Designing a Minibinder for a Polymerase Beta Nucleotidyltransferase Domain

The target is a polymerase beta nucleotidyltransferase domain-containing protein from Sporomusaceae, and the sequence here may be a single domain of it. The site spans helices, strands and loops, and mixes hydrophobic side chains with charged ones.

Target sequence: MAILQDILKKLCQYLHSHNKISAAWLFGSVAKGTIRKDSDIDIAILFQHNLSAAERFDLRLEIMDGAEALTGIRTDVIDMESAPLFLQYQVRKTGKLLVEKDRQRRVEFDVRSRREYFDFQPVLERRAAALLKKIRTKDGF

The binder has 63 residues and faces the site with two helices.

Starting sequence: QLTPEELGQLHQDVQNDLYFVDYLIELAKEKGEDDLVEILEAIKAELRSEIKEVRRAMRRLRQ

Folding the sequences together gives this model.
């Protein structure tokens, strides 16, 4: 527990130092409190408005390397804006908000993402069911 | 062969697939499909291995 709190404190301070982050979440197994020897840290970032895809990619790589150097734990970073809708939903549902530097942007993103996910959910469910059926037949995968 | 931009896109694609497989695992568990869960976990392990290789390649380009 103390080690997890120290990791969270370091991550929050590091992420807060970045001027181009609007919000950041911890998600995945570490957010659920399950830390193993091979656990990755999963961070989702909503970058500030008006960054190009290339700029968001560069920042994502920088933060992966910086967070890993700081914590000693392999860190994966996703760009919330380019993430699939199902992942955006999972991060909001099960993740822990670590940094919020632009609350209005974060709230507007959450509302839009939730609406879009509910519109997409029937399509997602049909595609998931079809894929699981193909996997079950062994020849489908 | 792959440009830095292509590697970044590949990393994103594999990462999205990994999280989508996690979603499928949860669906299979809800339905009690234990055989399917085992198959999906093996797929997840392969994706985790692939993402490690892509990350190594990305780091080589930045050195």
């Amino acid at each position: 527990m103390a080690i997890l709190q120290d990791i969270l404190k370091k991550l929050c301070q590091y992420l807060h130092s970045h001027n181009k982050i609007s919000a950041a979440w911890l998600f995945g197994s570490v957010a659920k409190g399950t830390i193993r020897k091979d656990s990755d840290i999963d961070i989702a970032i909503l970058f500030q408005h008006n960054l190009s895809a290339a700029e968001r990619f560069d920042l994502r790589l920088e933060i992966m390397d910086g967070a890993e150097a700081l914590t000693g734990i392999r860190t994966d970073v996703i760009d919330m804006e380019s993430a699939p809708l199902f992942l955006q939903y999972q991060v909001r549902k099960t993740g822990k908000l670590l940094v919020e530097k632009d609350r209005q942007r974060r709230v507007e993103f959450d509302v839009r993402s939730r609406r879009e996910y509910f519109d997409f959910q029937p399509v997602l469910e049909r595609r998931a069911a079809a894929l699981l059926k193909k996997i079950r037949t062994k020849d489908g995968f | 062969q792959l440009t830095p931009e292509e590697l970044g896109q590949l990393h994103q694609d594999v990462q999205n697939d990994l999280y989508f497989v996690d979603y499928l695992i949860e669906l299979a568990k809800e339905k009690g499909e234990d055989d399917l869960v085992e198959i999906l976990e093996a797929i997840k392990a392969e994706l985790r291995s692939e993402i490690k290789e892509v990350r190594r390649a990305m780091r080589r380009l930045r050195q």

All structures and outcomes here come from computed predictions, and no affinity has been measured. Each candidate is made from, and compared with, the parent sequence, meaning the best design so far. Its replacements carry forward only if it improves on that parent.

1. What happens when two arginines on binder helix 2 become lysines, in R48K/R59K? Arg48 lies near the like-charged target Arg74, while Arg59 forms salt bridges with target Asp65 and Glu68. Result: Predicted binding is about the same, and the parent sequence stays. Lys48 has no lasting contact, and Lys59 pairs only with Glu68. Relief from repulsion may offset the lost salt bridge, or neither may matter much.

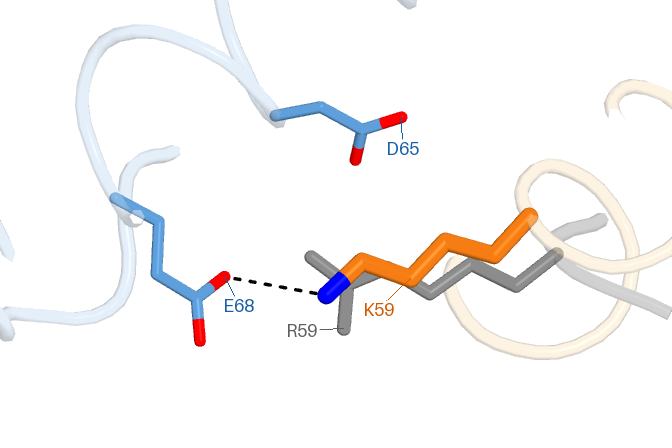
R59K beside target Asp65 and Glu68, with the old side chain gray, the new one orange and target residues blue, as in all close-ups. Each close-up shows one of several predicted models, with close polar atoms joined by dashes; some don't hold up in repeat predictions, and the text doesn't count them.

2. What does Y23I do on binder helix 1, where the ring of Tyr23 rests against target Phe86 and Leu124? Result: The replacement is predicted to weaken binding. The model cannot place this candidate reliably, so its contacts are unknown. A short, branched isoleucine probably lacks the reach and flat face that tyrosine offers this hydrophobic patch.

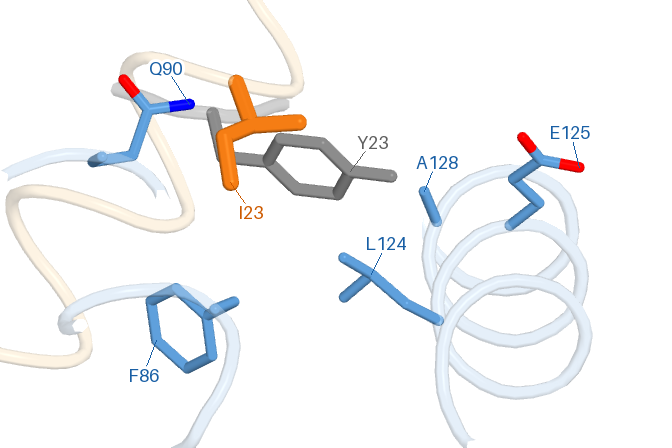
Y23I with target Phe86, Gln90, Leu124 and Ala128.

3. How does E33K/L36F fare? Glu33, in the binder's loop, forms a salt bridge with target Arg136, and Leu36 on helix 2 touches target Leu132 and Ile135. Result: This candidate is expected to be a weaker binder. No dependable pose emerges. Lysine could repel Arg136 and phenylalanine could crowd the target helix, but the two effects cannot be separated here.

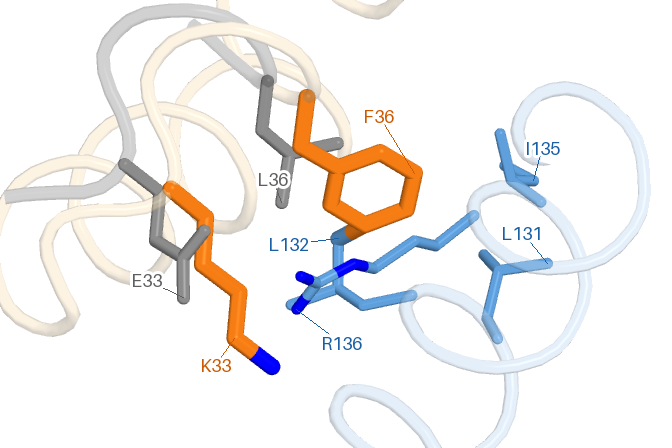
E33K/L36F with target Leu132, Ile135 and Arg136.

4. What if each binder helix gains an aromatic ring, through Q15W/M58F? Gln15 on helix 1 touches target Ile78, and Met58 on helix 2 lies against target Phe57 and Leu61. Result: By the model, binding is about as likely as before. Trp15 reaches target Phe27, Asp42, Asp76 and Ile78, and Phe58 adds target Met64. Meanwhile binder Tyr19 trades its hydrogen bond to Asp42 for one to the backbone of target Gly28, so gains and losses may cancel.

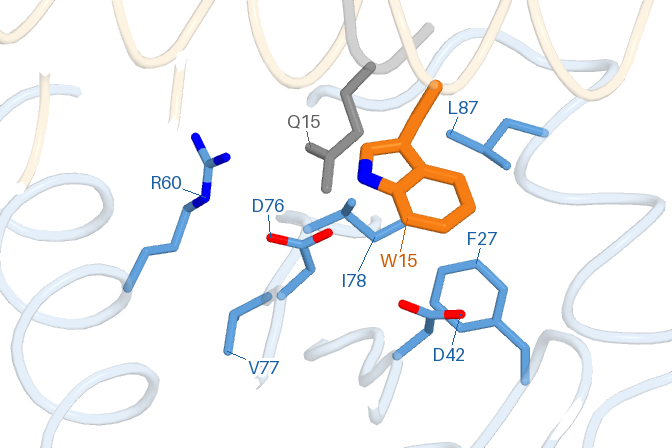
Q15W with target Phe27, Asp42, Asp76 and Ile78.

5. What follows from two tryptophans on binder helix 2, L40W/R62W? Leu40 contacts target Leu132, and Arg62 contacts target Leu61. Result: Predicted binding is essentially unchanged. The binder adopts a different pose, with Trp40 against target Ala128 and Trp62 lacking a steady partner. The added bulk seems to rearrange the interface without improving it.

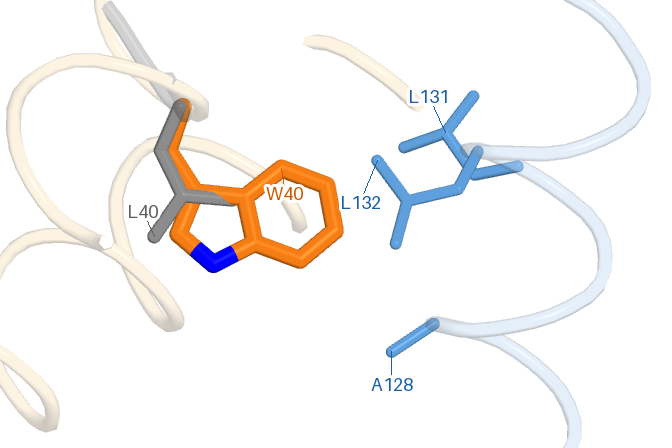
L40W with target Ala128, Leu131 and Leu132, the old binder laid onto the new pose.

6. How does binder helix 1 respond to Q12W/F20V? Gln12 only grazes target Arg60 and Ser82, whereas Phe20 sits against target Phe86 and Leu124. Result: The candidate is predicted to bind far more weakly. It has no trustworthy pose to inspect. Tryptophan may not fit at position 12, valine may leave the hydrophobic patch poorly covered, or both.

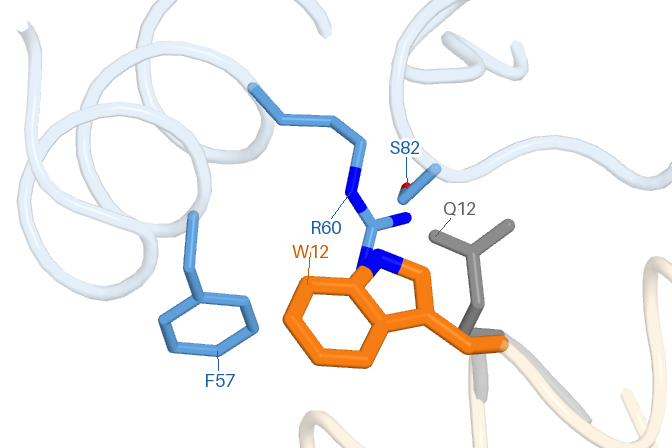
Q12W with target Phe57, Arg60 and Ser82, the candidate laid onto its parent's pose.

7. What comes of exchanging one polar side chain for another, in N16S? Asn16, on binder helix 1, touches Pro84 in a target loop. Result: The replacement is predicted to strengthen binding greatly, and this candidate becomes the parent sequence. Ser16 touches both Pro84 and target Leu87. Along the helix, binder Gln9 gains a hydrogen bond to the backbone of target Ser82, binder His11 gains one to target Asp76, and binder Glu5 meets target Ala53. Some packing is lost elsewhere, but removing the asparagine amide plausibly lets the whole helix settle better.

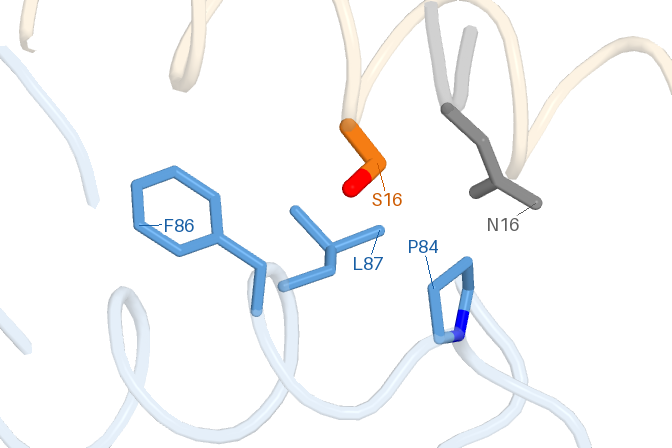
N16S with target Pro84, Phe86 and Leu87.

8. What should we expect from S16N/I39A? Binder Ser16 contacts target Pro84 and Leu87, and Ile39 on helix 2 contacts target Ile135 and Asp139. Result: The model makes this candidate much less likely to bind. Asn16 keeps only Pro84, Ala39 scarcely reaches its partners, and the hydrogen bonds just gained by binder Gln9 and His11 disappear. Since this reverses candidate 7, asparagine probably explains much of the loss, although trimming Ile39 may contribute.

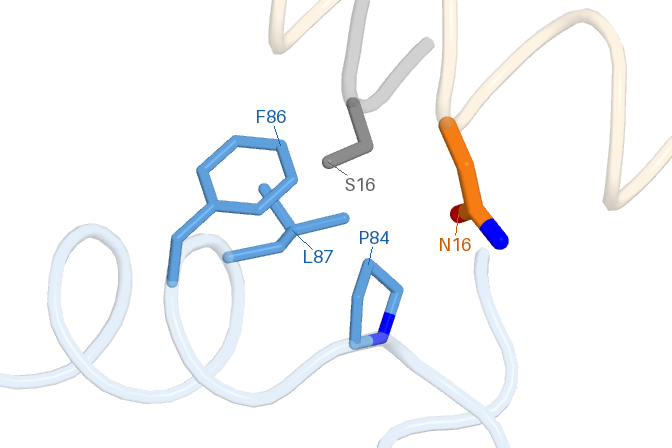
S16N with target Pro84, Phe86 and Leu87.

9. What does L36W do on its own? Leu36, on binder helix 2, lies against target Leu132 and Ile135. Result: The candidate is predicted to bind more weakly. Trp36 keeps both partners and adds target Arg136, but binder Leu24 loses touch with Leu132. The large ring may disturb neighbouring packing, so reaching more residues need not mean fitting better.

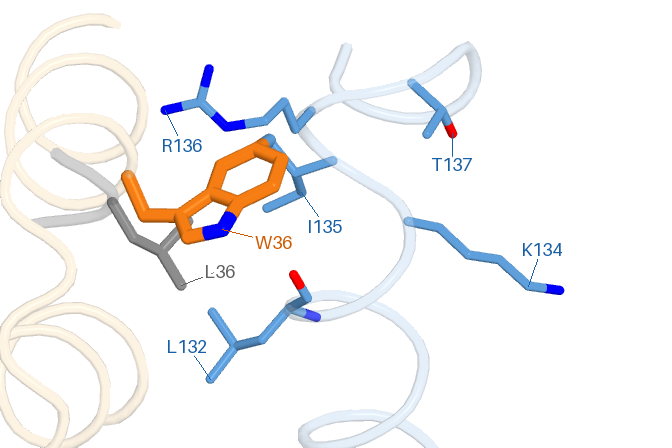
L36W with target Leu132, Ile135 and Arg136.

10. How does P4G/Q12N play out on binder helix 1? Pro4 touches target Phe57. In the current parent, Gln12 nestles among target Arg60, Ile78, Asp79 and Ala83, hydrogen bonding to the Asp79 backbone and to target Ser82. Result: A weaker binder is expected. Gly4 hardly meets Phe57, and Asn12 bonds to Arg60 and Ser82 but no longer reaches Ile78 or Asp79. Either the shorter amide or the missing proline ring could be responsible.

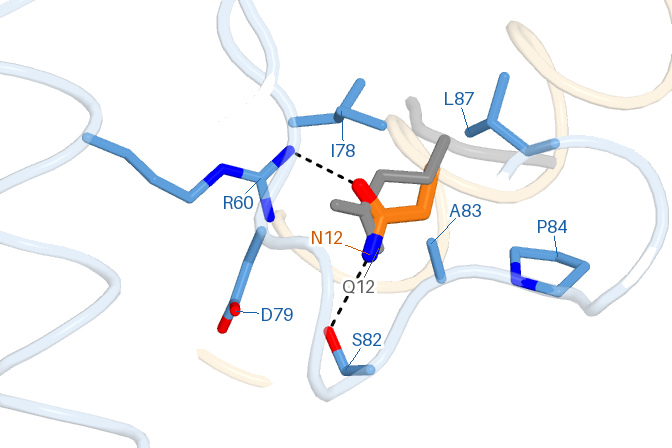
Q12N with target Arg60, Ile78, Asp79, Ser82 and Ala83.

11. What happens when F20Y/L24S puts hydroxyl groups on binder helix 1? Phe20 contacts target Phe86, Leu124 and Ala128, and Leu24 contacts target Ala128, Leu131 and Leu132. Result: The pair is predicted to weaken binding sharply. Tyr20 loses Leu124, Ser24 holds no steady contact, and binder Glu33 loses its salt bridge to target Arg136. Poorer hydrophobic coverage of the target helix is the likely cause, though neither replacement is tested alone.

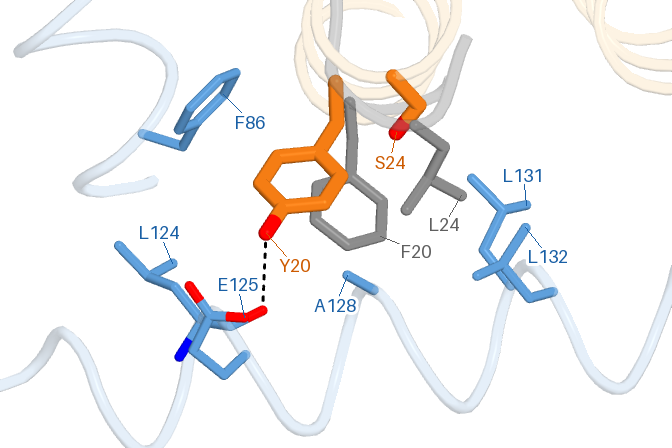
F20Y/L24S with target Phe86, Leu124, Ala128, Leu131 and Leu132.

12. Where does Y19L/R59N lead? Tyr19, on binder helix 1, touches target Phe27, Gly28, Phe86, Leu87 and Gln90 and hydrogen bonds to target Asp42. Binder Arg59 pairs with target Asp65 and Glu68. Result: Binding is less likely, by the model. Leu19 gives up Phe27, Gly28 and the hydrogen bond, and the neutral Asn59 finds no regular partner. Tyrosine's reach and arginine's charge may both matter.

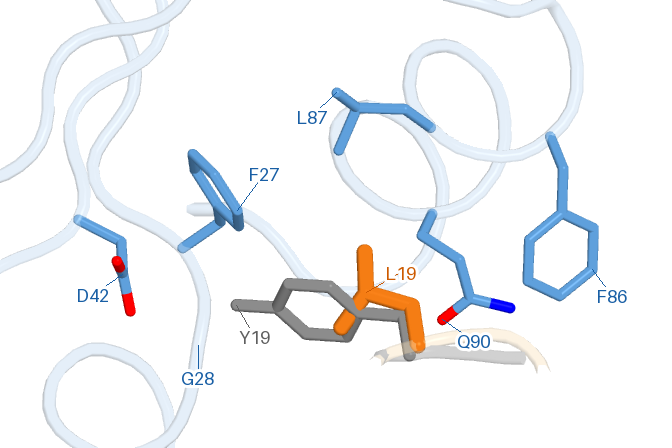
Y19L with target Phe27, Gly28, Asp42, Phe86 and Leu87.

13. How do arginine and lysine compare in R55K? Arg55, on binder helix 2, forms a salt bridge with target Asp76 and touches target Met64 and the like-charged Arg74. Result: The two are predicted to bind about equally, so the parent sequence stays. Lys55 avoids Arg74, pairs with target Glu68 and Asp76, and hydrogen bonds to the backbone of target Thr75. These contacts look favorable, yet either positive side chain apparently serves.

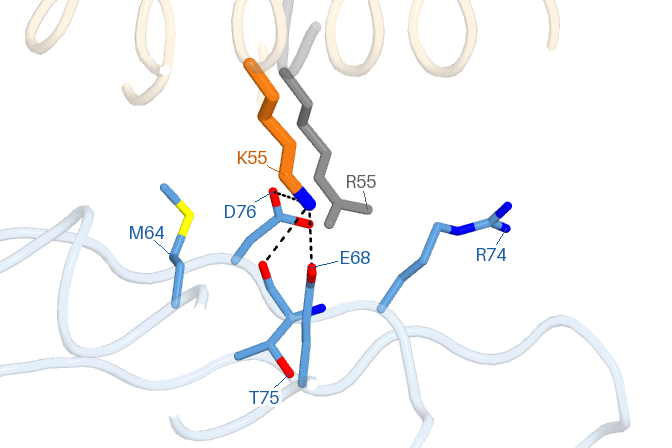
R55K with target Met64, Glu68, Arg74, Thr75 and Asp76.

14. What if that replacement has a companion on helix 2, in I43R/R55K? Binder Ile43 only brushes target Ile135, and binder Arg55 again starts beside target Met64, Arg74 and Asp76. Result: This candidate is predicted to bind more tightly, and both replacements enter the parent sequence. Lys55 makes much the same contacts as in candidate 13, while Arg43 has no stable partner. The comparison points to I43R, alone or together with R55K, but the contacts do not explain the gain.

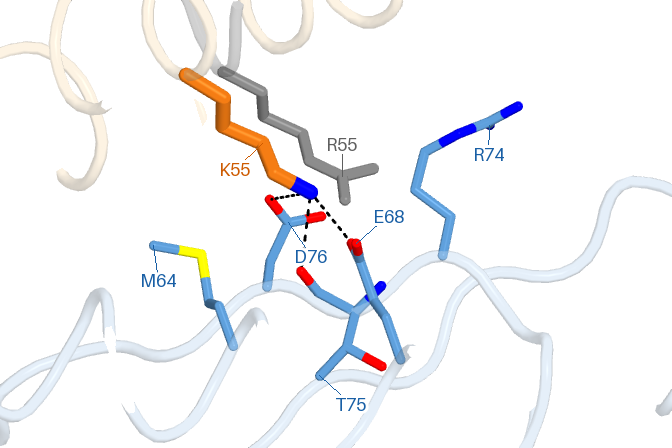
R55K among target Met64, Glu68, Arg74, Thr75 and Asp76.

15. What is the effect of L36Q/R62K on binder helix 2? Leu36 touches target Leu132 and Ile135, while Arg62 touches target Leu61 and pairs with target Asp65. Result: Expected binding stays level. Gln36 only skims target Leu132 and Arg136, and Lys62 lies against target Phe57 and Leu61 while pairing with target Asp58. Leucine may be dispensable at position 36, or the lysine may compensate.

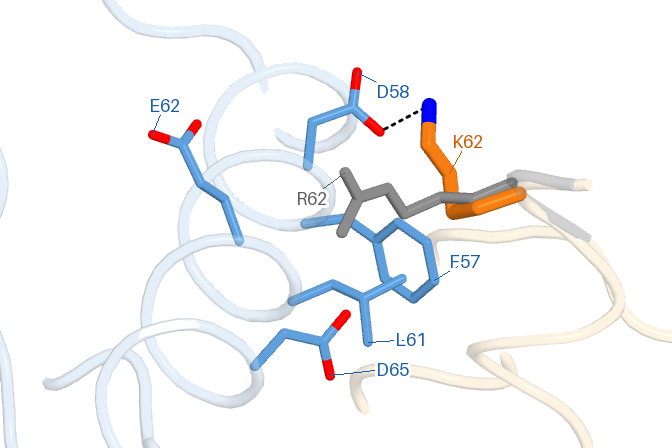
R62K with target Phe57, Asp58, Leu61 and Asp65.

16. How does E33F/R48K turn out? Binder Glu33 pairs with target Arg136. Binder Arg48, still near target Arg74, now pairs with target Asp40 and hydrogen bonds to the backbone of target Asp38. Result: The model sees no real change in binding. Phe33 leans on Arg136, and Lys48 barely reaches Asp38. Neither salt bridge seems essential, perhaps because exposed charges are already well served by water.

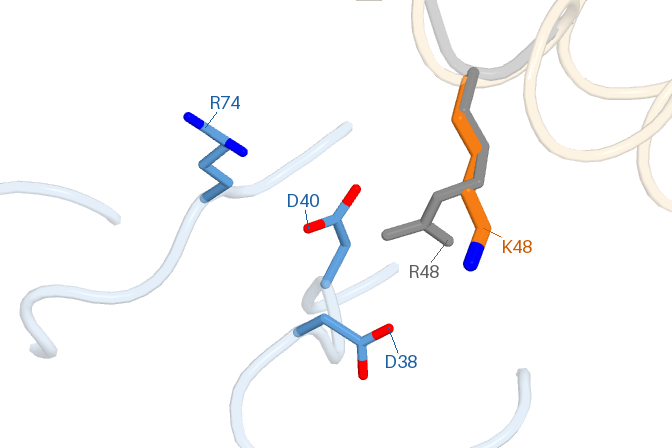
R48K with target Asp38, Asp40 and Arg74.

17. What about K52R/R62H, both on binder helix 2? Lys52 sits near the positive target Arg74, and Arg62 meets target Leu61 and Asp65. Result: The candidate is expected to be neither a stronger nor a weaker binder. Arg52 keeps the same like-charged neighbour, and His62 touches target Asp58 and Leu61 without a salt bridge. Position 62, near the chain's end, appears tolerant.

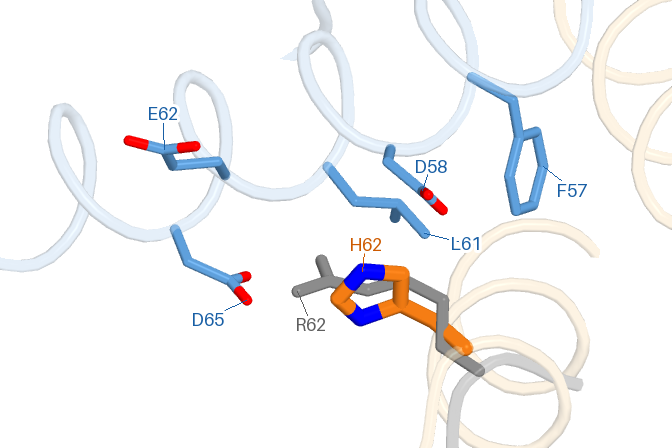
R62H with target Asp58, Leu61 and Asp65.

18. What do two branched side chains bring, in Q15I/L36V? Binder Gln15 now hydrogen bonds to target Asp42 and Asp76, and binder Leu36 touches target Leu132 and Ile135. Result: The pair is predicted to strengthen binding and joins the parent sequence. Ile15 rests against Asp76 and target Leu87, while Val36 keeps only Ile135. Hydrophobic contact with Leu87 may outweigh the lost hydrogen bonds, and valine may fit more easily, but neither replacement can take sole credit.

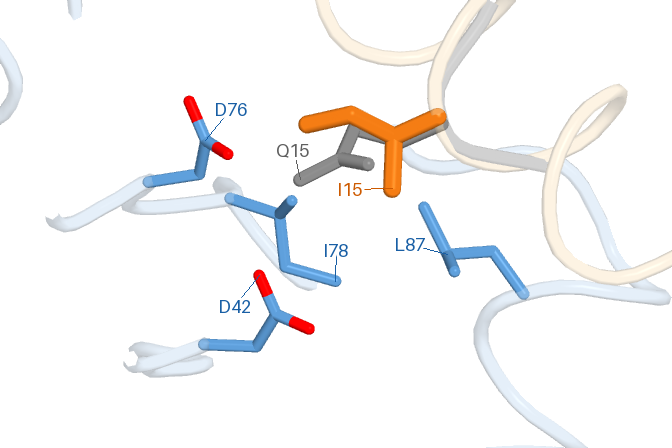
Q15I with target Asp42, Asp76, Ile78 and Leu87.

19. What happens when S16R puts a long, charged side chain on binder helix 1, where Ser16 touches target Pro84 and Leu87? Result: Predicted binding is about the same, and serine stays. Arg16 keeps both partners and adds target Phe86. Small size alone therefore seems not to explain serine's advantage over asparagine. A flexible arginine may adapt where an amide held close to the backbone cannot.

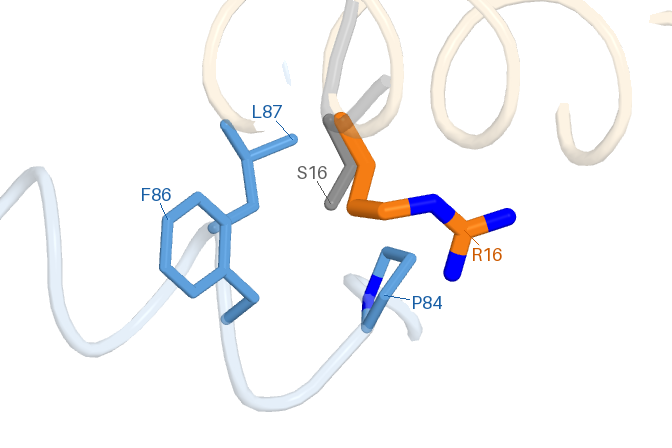
S16R with target Pro84, Phe86 and Leu87.

The best design is candidate 18, which carries Q15I/N16S/L36V/I43R/R55K. It is predicted to bind far more tightly than the starting design, and its interface is modelled with confidence.

Final sequence: QLTPEELGQLHQDVISDLYFVDYLIELAKEKGEDDVVEILEARKAELRSEIKEVKRAMRRLRQ

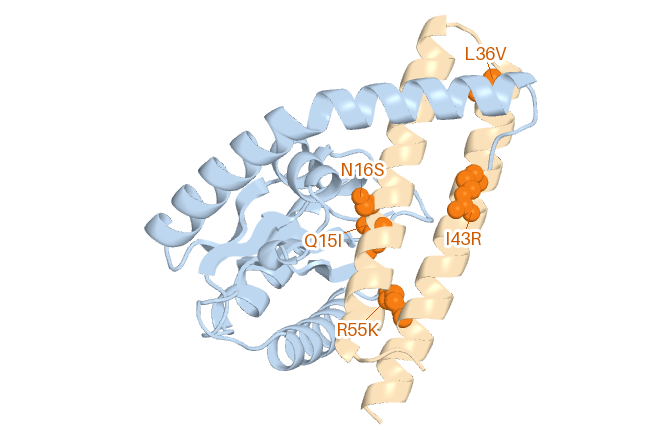
The whole final complex, with the target pale blue, the binder pale orange and the side chains that differ from the start as orange spheres.

What, then, does this target want? The predictions favor a binder whose helix 1 carries much of the interface. Its early part is polar, with Gln9, His11 and Gln12 hydrogen bonding around target Arg60, Asp76, Asp79 and Ser82. Position 16 favors serine and accepts arginine, and isoleucine at 15 is favored together with valine at 36. Binder Tyr19 supplies both a ring and a hydroxyl for target Asp42, while binder Phe20, Tyr23 and Leu24 cover target Phe86 and the hydrophobic helix face from Leu124 to Leu132.

On helix 2, the favored design keeps modest hydrophobic side chains against target Ile135, and positive ones at 55 and 59 facing target Asp65, Glu68 and Asp76. It also has Arg43, which touches target Phe141 in the final model. Positions 48 and 62 appear more permissive.

The predictions most directly disfavor asparagine at 16, isoleucine at 23 and tryptophan at 36. On the less certain evidence of paired replacements, they also discourage replacing binder Gln12 or Tyr19, reversing the charge at 33, and making positions 20 and 24 smaller or more polar.